Designing a nanobody against ribosomal protein uL24

The target was uL24, a protein of the large ribosomal subunit, from the archaeal class Methanonatronarchaeia.

Target sequence: MTKQPRKQRKNRSNAPLHKRQKFMGANLSKKMQEKFDKKTMPVRVGDEVEVVRGDYKGEKGEVTEVDMKNERIAIEGVTIRKSDESQEPAYIHPSNIKIIDLDTSDRMRVKKLER

Starting nanobody: EVQLVESGGGVVQPGGSLRLSCAASGSFSSRYTMAWYRQAPGKQRELVALISSDGSTKSADSVKGRFTISRVNAKDTVYLQMNSLRPEDTALYYCYMSSKRILSPREYWGQGTLVTVSS

Co-folded model of the target and the binder:
Amino acid sequence: MTKQPRKQRKNRSNAPLHKRQKFMGANLSKKMQEKFDKKTMPVRVGDEVEVVRGDYKGEKGEVTEVDMKNERIAIEGVTIRKSDESQEPAYIHPSNIKIIDLDTSDRMRVKKLER
Amino acid sequence: EVQLVESGGGVVQPGGSLRLSCAASGSFSSRYTMAWYRQAPGKQRELVALISSDGSTKSADSVKGRFTISRVNAKDTVYLQMNSLRPEDTALYYCYMSSKRILSPREYWGQGTLVTVSS
């Protein structure tokens, strides 16, 4: 059975990256909403989040991976144990989290928050 | 849980060199400020060298020109190359890492690795 290779001749997504970033929006915590007068922000690596729905509800941690193509994130300490005893991330959709603290390593993000 | 593990300490003669390394567990590479601090017996902990998330570095005046901080993002590792070592450099060297956040920056410290410069 032939699987589609990653590097076929038609090898690029037609959607621009900046449009896909808008699909990664997550609610801010109530404290953050009051501080910045915003309800949602695009989630980024380095943000601290809390899972608010699903099997991992109540888990908190730092976002370690943002997969915009599949609209999912990985969170430090939120993992699935595999049959060989290794662990892999339990990927979570941004609609199931809230952002409880924001990473500020990106100056453009900081400028947007300061307006 | 994030842990910082230092290695590379040891006993060295004055004028010698050592390379300290600090590996971070977990995947949180280049977004953090990483630094080396040291504490000699009876003294307060002091900054030795710092590397910011953008790669810029700073060093204490006492080690300028002798110590170089660097990092390898693919390995989540920061290094301290220590040259022209002096007895005054004898200390417990700590790896330090911090994140930049709005409400609660996180700070992480290693357990330390001992450097002894003996004549």

The site was a largely acidic surface of strands and loops, including target E48, E62, E76 and D101 to T104, beside a helix bearing K31, M32, K35 and F36. Numbering runs sequentially along each chain, without an antibody scheme. All structures and outcomes here were computed, and none was measured. Replacements always refer to the binder, and the baseline means the best design up to that trial.

Trial 1 made S104R/R106Y in CDR3. The starting design had no reliable pose, so neither original residue had known partners. Predicted binding was worse. The variant could not be placed either, leaving no structural explanation.

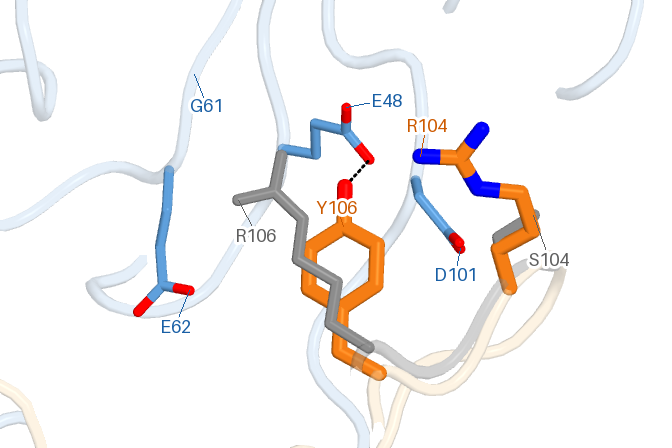
S104R/R106Y near target E48, E62 and D101, with old side chains gray, new ones orange and target residues blue. Here and below, any dashes link polar atoms that lie close in one sampled model; the discussion ignores those that don't recur across predictions.

Trial 2 tried K100F, at another CDR3 position with no assignable contacts. The model suggested that this hindered recognition. The pose stayed uncertain, and so did the cause.

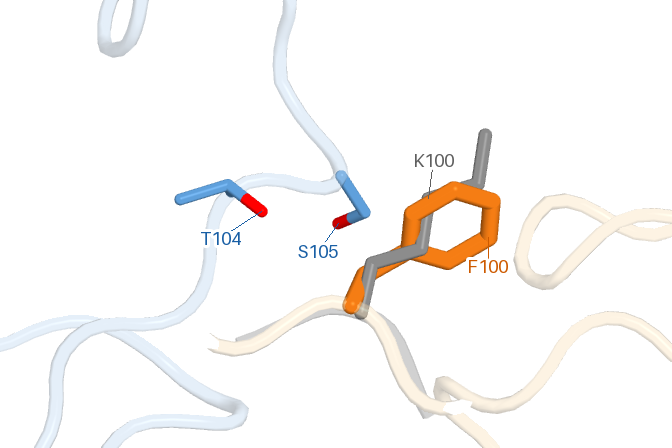
K100F near target T104 and S105.

Trial 3 combined Y32G in CDR1 with S104Y, again without known partners for either. With this pair, the binder was expected to underperform the baseline. No dependable pose emerged to show why.

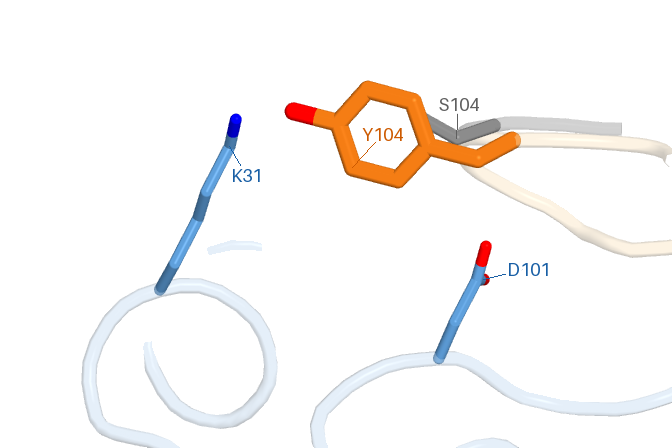
S104Y near target K31 and D101.

Trial 4 made S99K, at a CDR3 serine whose contacts were likewise undefined. With lysine in place, the target was predicted to be engaged better, and this became the baseline. A credible pose appeared, with binder K99 forming a salt bridge to target E62. A long cationic side chain probably helped register the loop on the acidic surface.

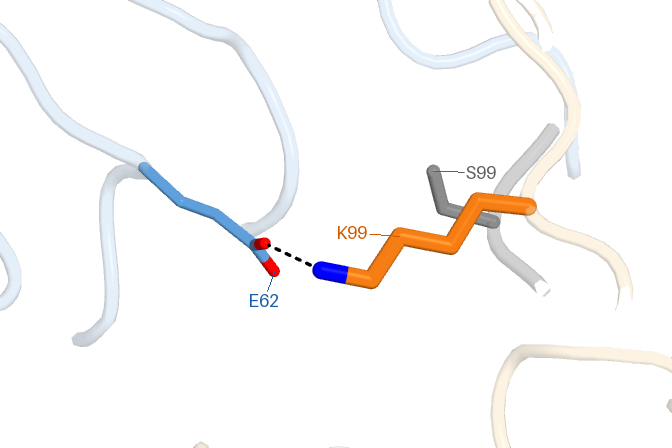
S99K with target E62.

Trial 5 made G26K/Y32F/R101E/L103D. Binder G26 had no steady partner and Y32 only grazed the target, but R101 formed salt bridges with target E48 and E62, and L103 lay against target K31, M32 and D101. The variant was computed to perform far worse, and lost its defined pose. Introducing carboxylates on an acidic face was the likely problem, though no replacement was isolated.

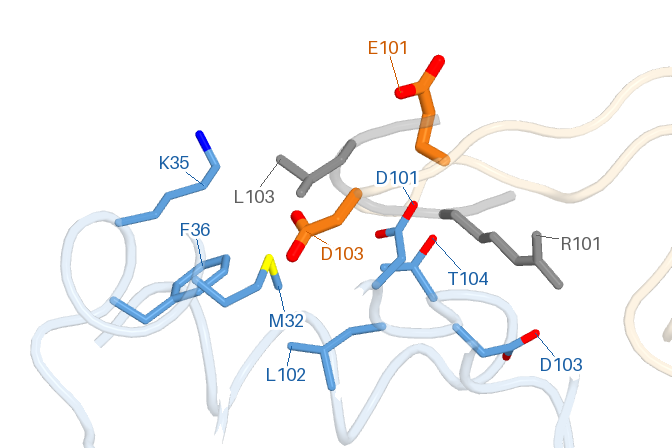
R101E/L103D overlaid on the baseline pose, near target M32, K35 and D101 to T104.

Trial 6 paired G26K with R101Y, changing the free glycine and the salt-bridging arginine. The prediction was about level with the baseline, which was kept. The pose shifted: binder Y101 hydrogen-bonded through the backbone to target T104, K26 brushed target K60, and binder K99 reached target E48. New contacts apparently offset those lost, including the bonds from binder K100 to target T104.

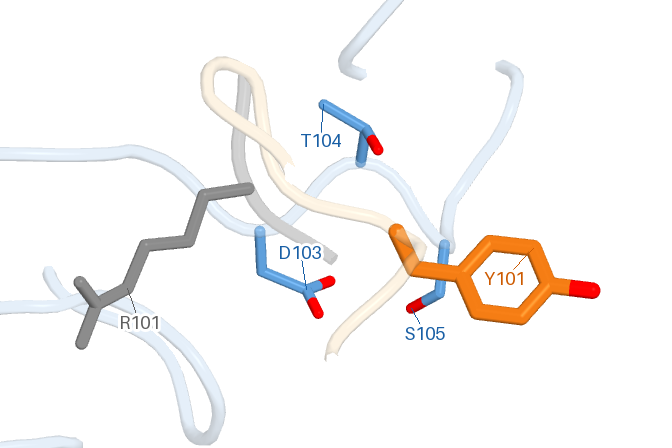
R101Y near target D103, T104 and S105, with the baseline overlaid on the variant's pose.

Trial 7 tried F28L in CDR1, where the ring rested on target V45 and T64. The model suggested little effect on recognition, so phenylalanine stayed. Leucine only skimmed those residues, while binder I102 gained contact with target L102. The ring itself seemed dispensable.

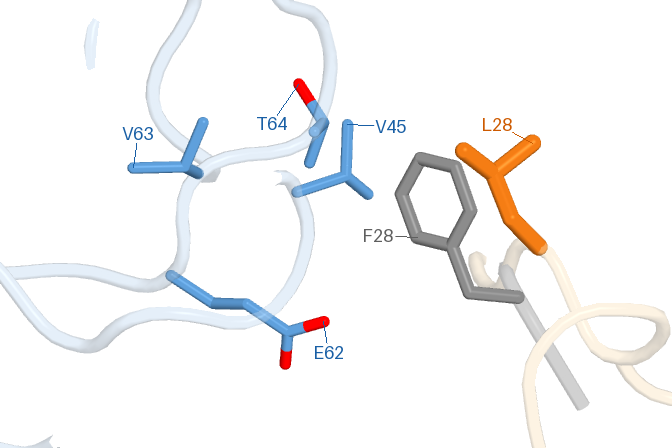
F28L near target V45, E62 and T64.

Trial 8 made K100N, at a lysine that hydrogen-bonded through its backbone to target T104. This binder was expected to fall short of the baseline, and its pose became uncertain. Backbone bonds alone do not explain that, but phenylalanine had also fared worse, so the lysine's charge or conformational preference may have mattered.

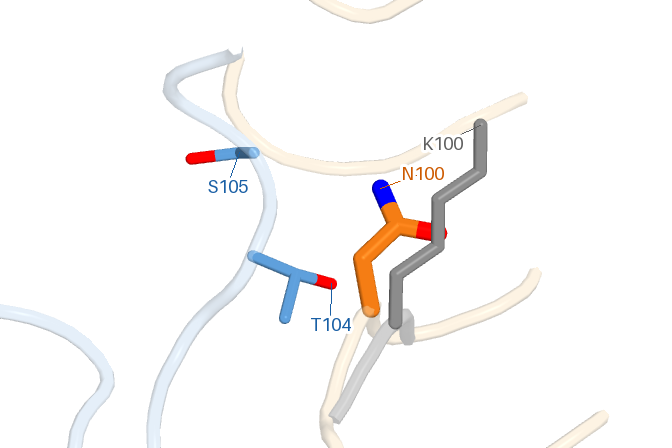
K100N near target T104 and S105.

Trial 9 made K99A/L103Y, changing the lysine paired with target E62 and the leucine against target K31, M32 and D101. The target was predicted to be engaged about as well as before, and the baseline stood. Binder Y103 kept the leucine's contacts. A99 had none, but binder R106 formed salt bridges with target E62 and E76, perhaps standing in for the lysine.

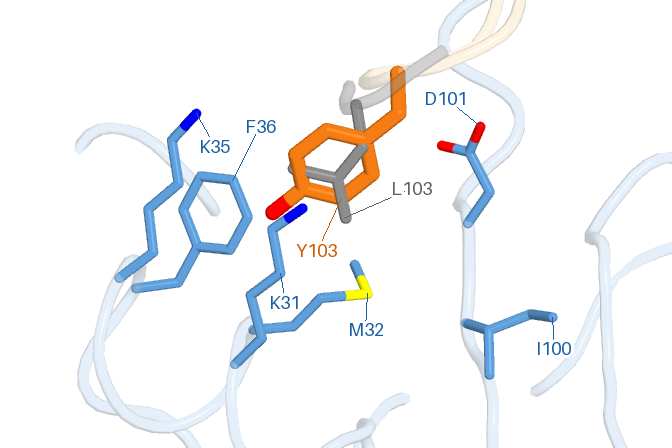
L103Y near target K31, M32, K35 and D101.

Trial 10 tried G26S/S27N, where the glycine made no steady contact and the serine just reached target T64. In the calculation, the variant performed like the baseline, and it was not adopted. Neither small polar side chain found a lasting partner, which probably explained the indifference.

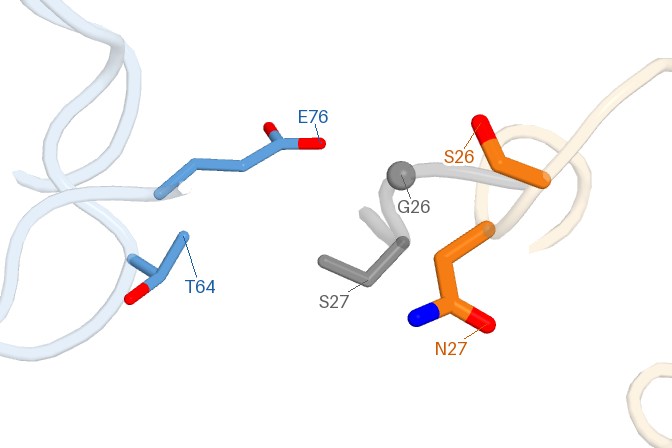
G26S/S27N near target T64 and E76.

Trial 11 made F28Y/K99L, altering the ring on target V45 and T64 and the lysine at target E62. Predicted binding was far worse, with no trustworthy pose. Alanine at 99 had been tolerated alongside L103Y, so lost charge was an incomplete explanation. A bulky nonpolar group near the carboxylate, or the added hydroxyl at 28, may have been responsible.

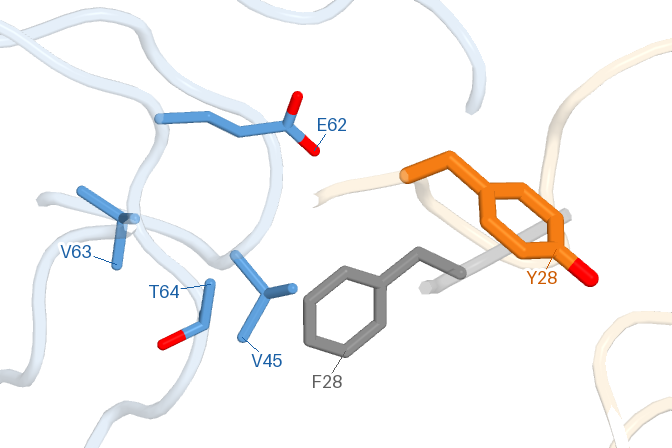
F28Y overlaid on the baseline pose, near target V45, E62 and T64.

Trial 12 combined F28I with R101M. The phenylalanine lay on target V45 and T64, and the arginine paired with target E48 and E62 while touching D101 and L102. The model suggested greatly enhanced recognition, and both replacements were carried forward. Binder M101 nestled against target D47, D101, L102 and D103, while I28 moved onto target E62 and E76. Binder V2 reached target E76, and K99 hydrogen-bonded to the backbone of target G46. Flexible, uncharged methionine may have fitted here more closely than arginine, though the credit belongs to the pair.

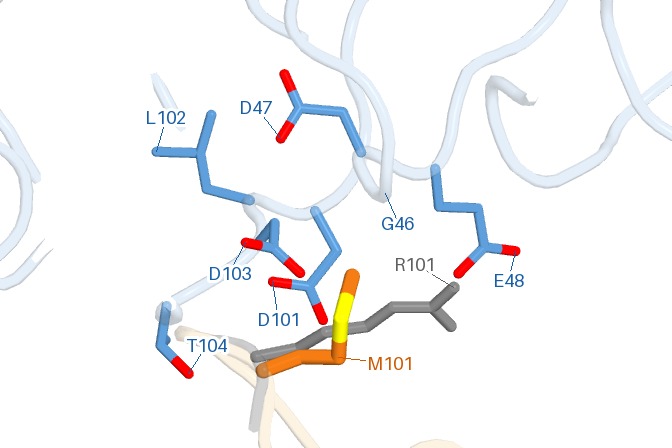
R101M near target D47, E48 and D101 to D103.

Trial 13 made Y32V/I102Y/L103V/S104L. Binder Y32 hydrogen-bonded to target E62, I102 lay among target F36, L102, T104 and L113, L103 touched target M32 and K35, and S104 made a backbone-mediated bond to target D101. This combination was expected to underperform the baseline by a wide margin. The backbone bonds survived, but V32 lost the target, V103 no longer reached the helix, and binder V2 and I28 lost contacts too. The shorter valines plausibly removed support from both loops.

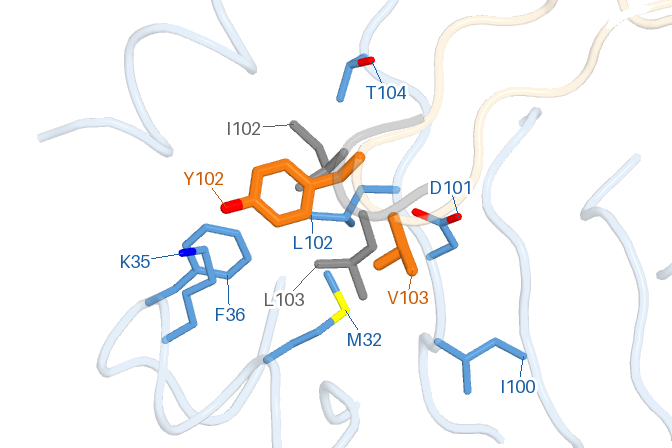
I102Y/L103V near target M32, K35, F36, D101 and L102.

Trial 14 made G26Y/R31I/L103F/S104N. Binder G26 grazed target T64 and E76, while R31 touched target V45 and bonded to D103 and S105. Binder L103 and S104 sat as before, at the helix and target D101. The target was predicted to be engaged better, and this set entered the baseline. Binder Y26 hydrogen-bonded to target E62 and lay across T64 and E76, and F103 added target K31 to the leucine's contacts. N104 kept the backbone bond, while I31 made only glancing contact. The added aromatic surface probably outweighed the arginine's lost bonds.

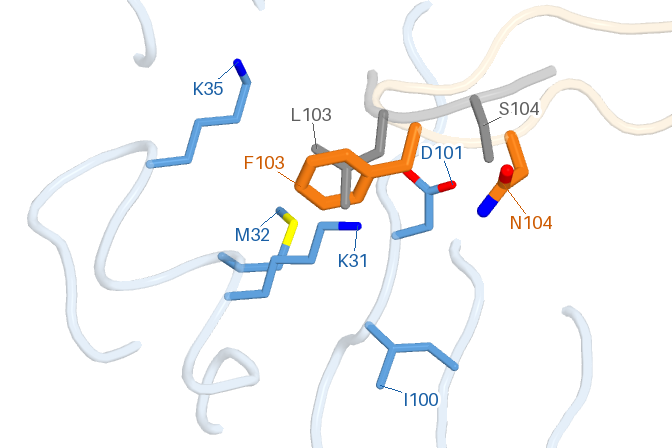
L103F/S104N near target K31, M32, K35 and D101.

Trial 15 made S27A/I28P/N104D/R106K. Binder S27 brushed target T64, I28 rested on target V45, E62 and T64, N104 bonded to target D101, and R106 paired with target E48 and E62. The variant was computed to perform worse. Binder D104 put a negative charge beside target D101, P28 lost target T64, and both K106 and Y26 lost target E62. Repulsion and a loosened CDR1 could each have contributed.

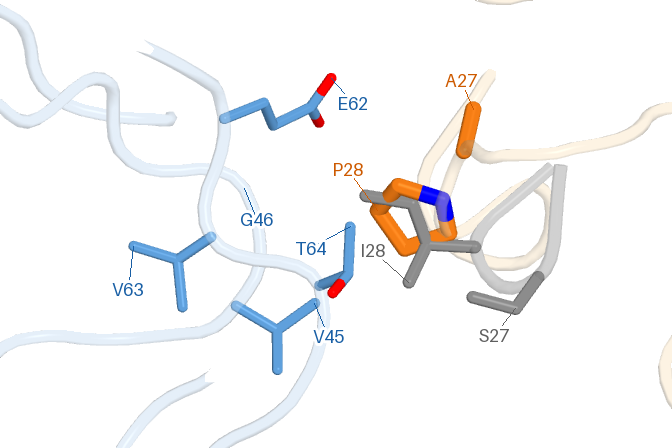
S27A/I28P near target V45, E62 and T64.

Trial 16 tried M101Y/F103L, changing the methionine against target D47 and D101 to D103, and the ring on the helix. Predicted binding was far worse, and the pose was no longer defined. Leucine had served at 103 earlier, making tyrosine the likelier cause. It had been tolerated in trial 6 with a shifted pose, which this interface may not have allowed.

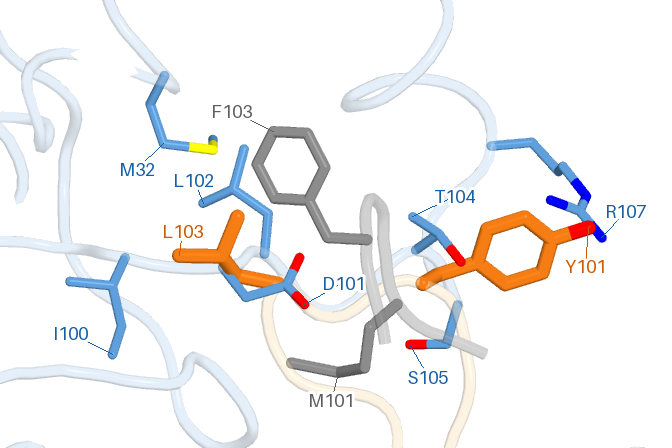
M101Y/F103L overlaid on the baseline pose, near target M32, D101, L102 and T104.

The best design came from trial 14 and carried G26Y/F28I/R31I/S99K/R101M/L103F/S104N. It had a confidently modelled interface and far better predicted binding than the start.

Final nanobody: EVQLVESGGGVVQPGGSLRLSCAASYSISSIYTMAWYRQAPGKQRELVALISSDGSTKSADSVKGRFTISRVNAKDTVYLQMNSLRPEDTALYYCYMSKKMIFNPREYWGQGTLVTVSS

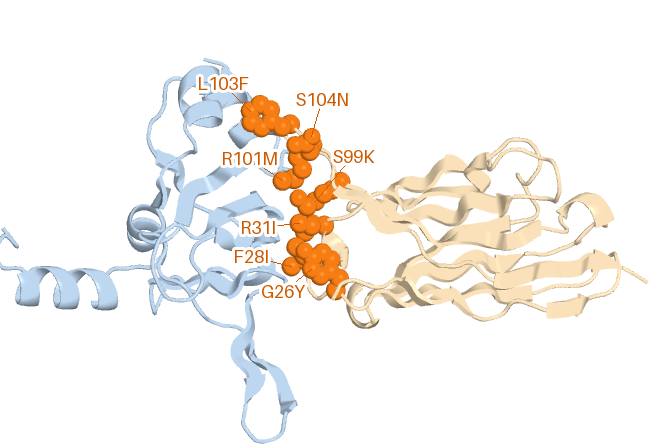
The final complex, with the target pale blue, the binder pale orange and side chains differing from the start as orange spheres.

For this target, the predictions favored a CDR3 whose binder residues 100 and 102 to 104 made backbone-mediated bonds to target D101, L102 and T104. They favored lysine at 100, flexible methionine at 101, isoleucine at 102 against target F36, and a large hydrophobic side chain at 103 against the helix. Binder K99 and R106 supplied positive charge for target E48, E62 and D103. In CDR1, they favored tyrosines at 26 and 32 bonding to target E62, and isoleucine at 28 over target V45 and T64.

The predictions disfavored replacing binder K100. Less certainly, since these came in combinations, they argued against carboxylates at 101, 103 or 104, valine at 32 or 103, leucine at 99, proline or tyrosine at 28, and tyrosine in place of M101.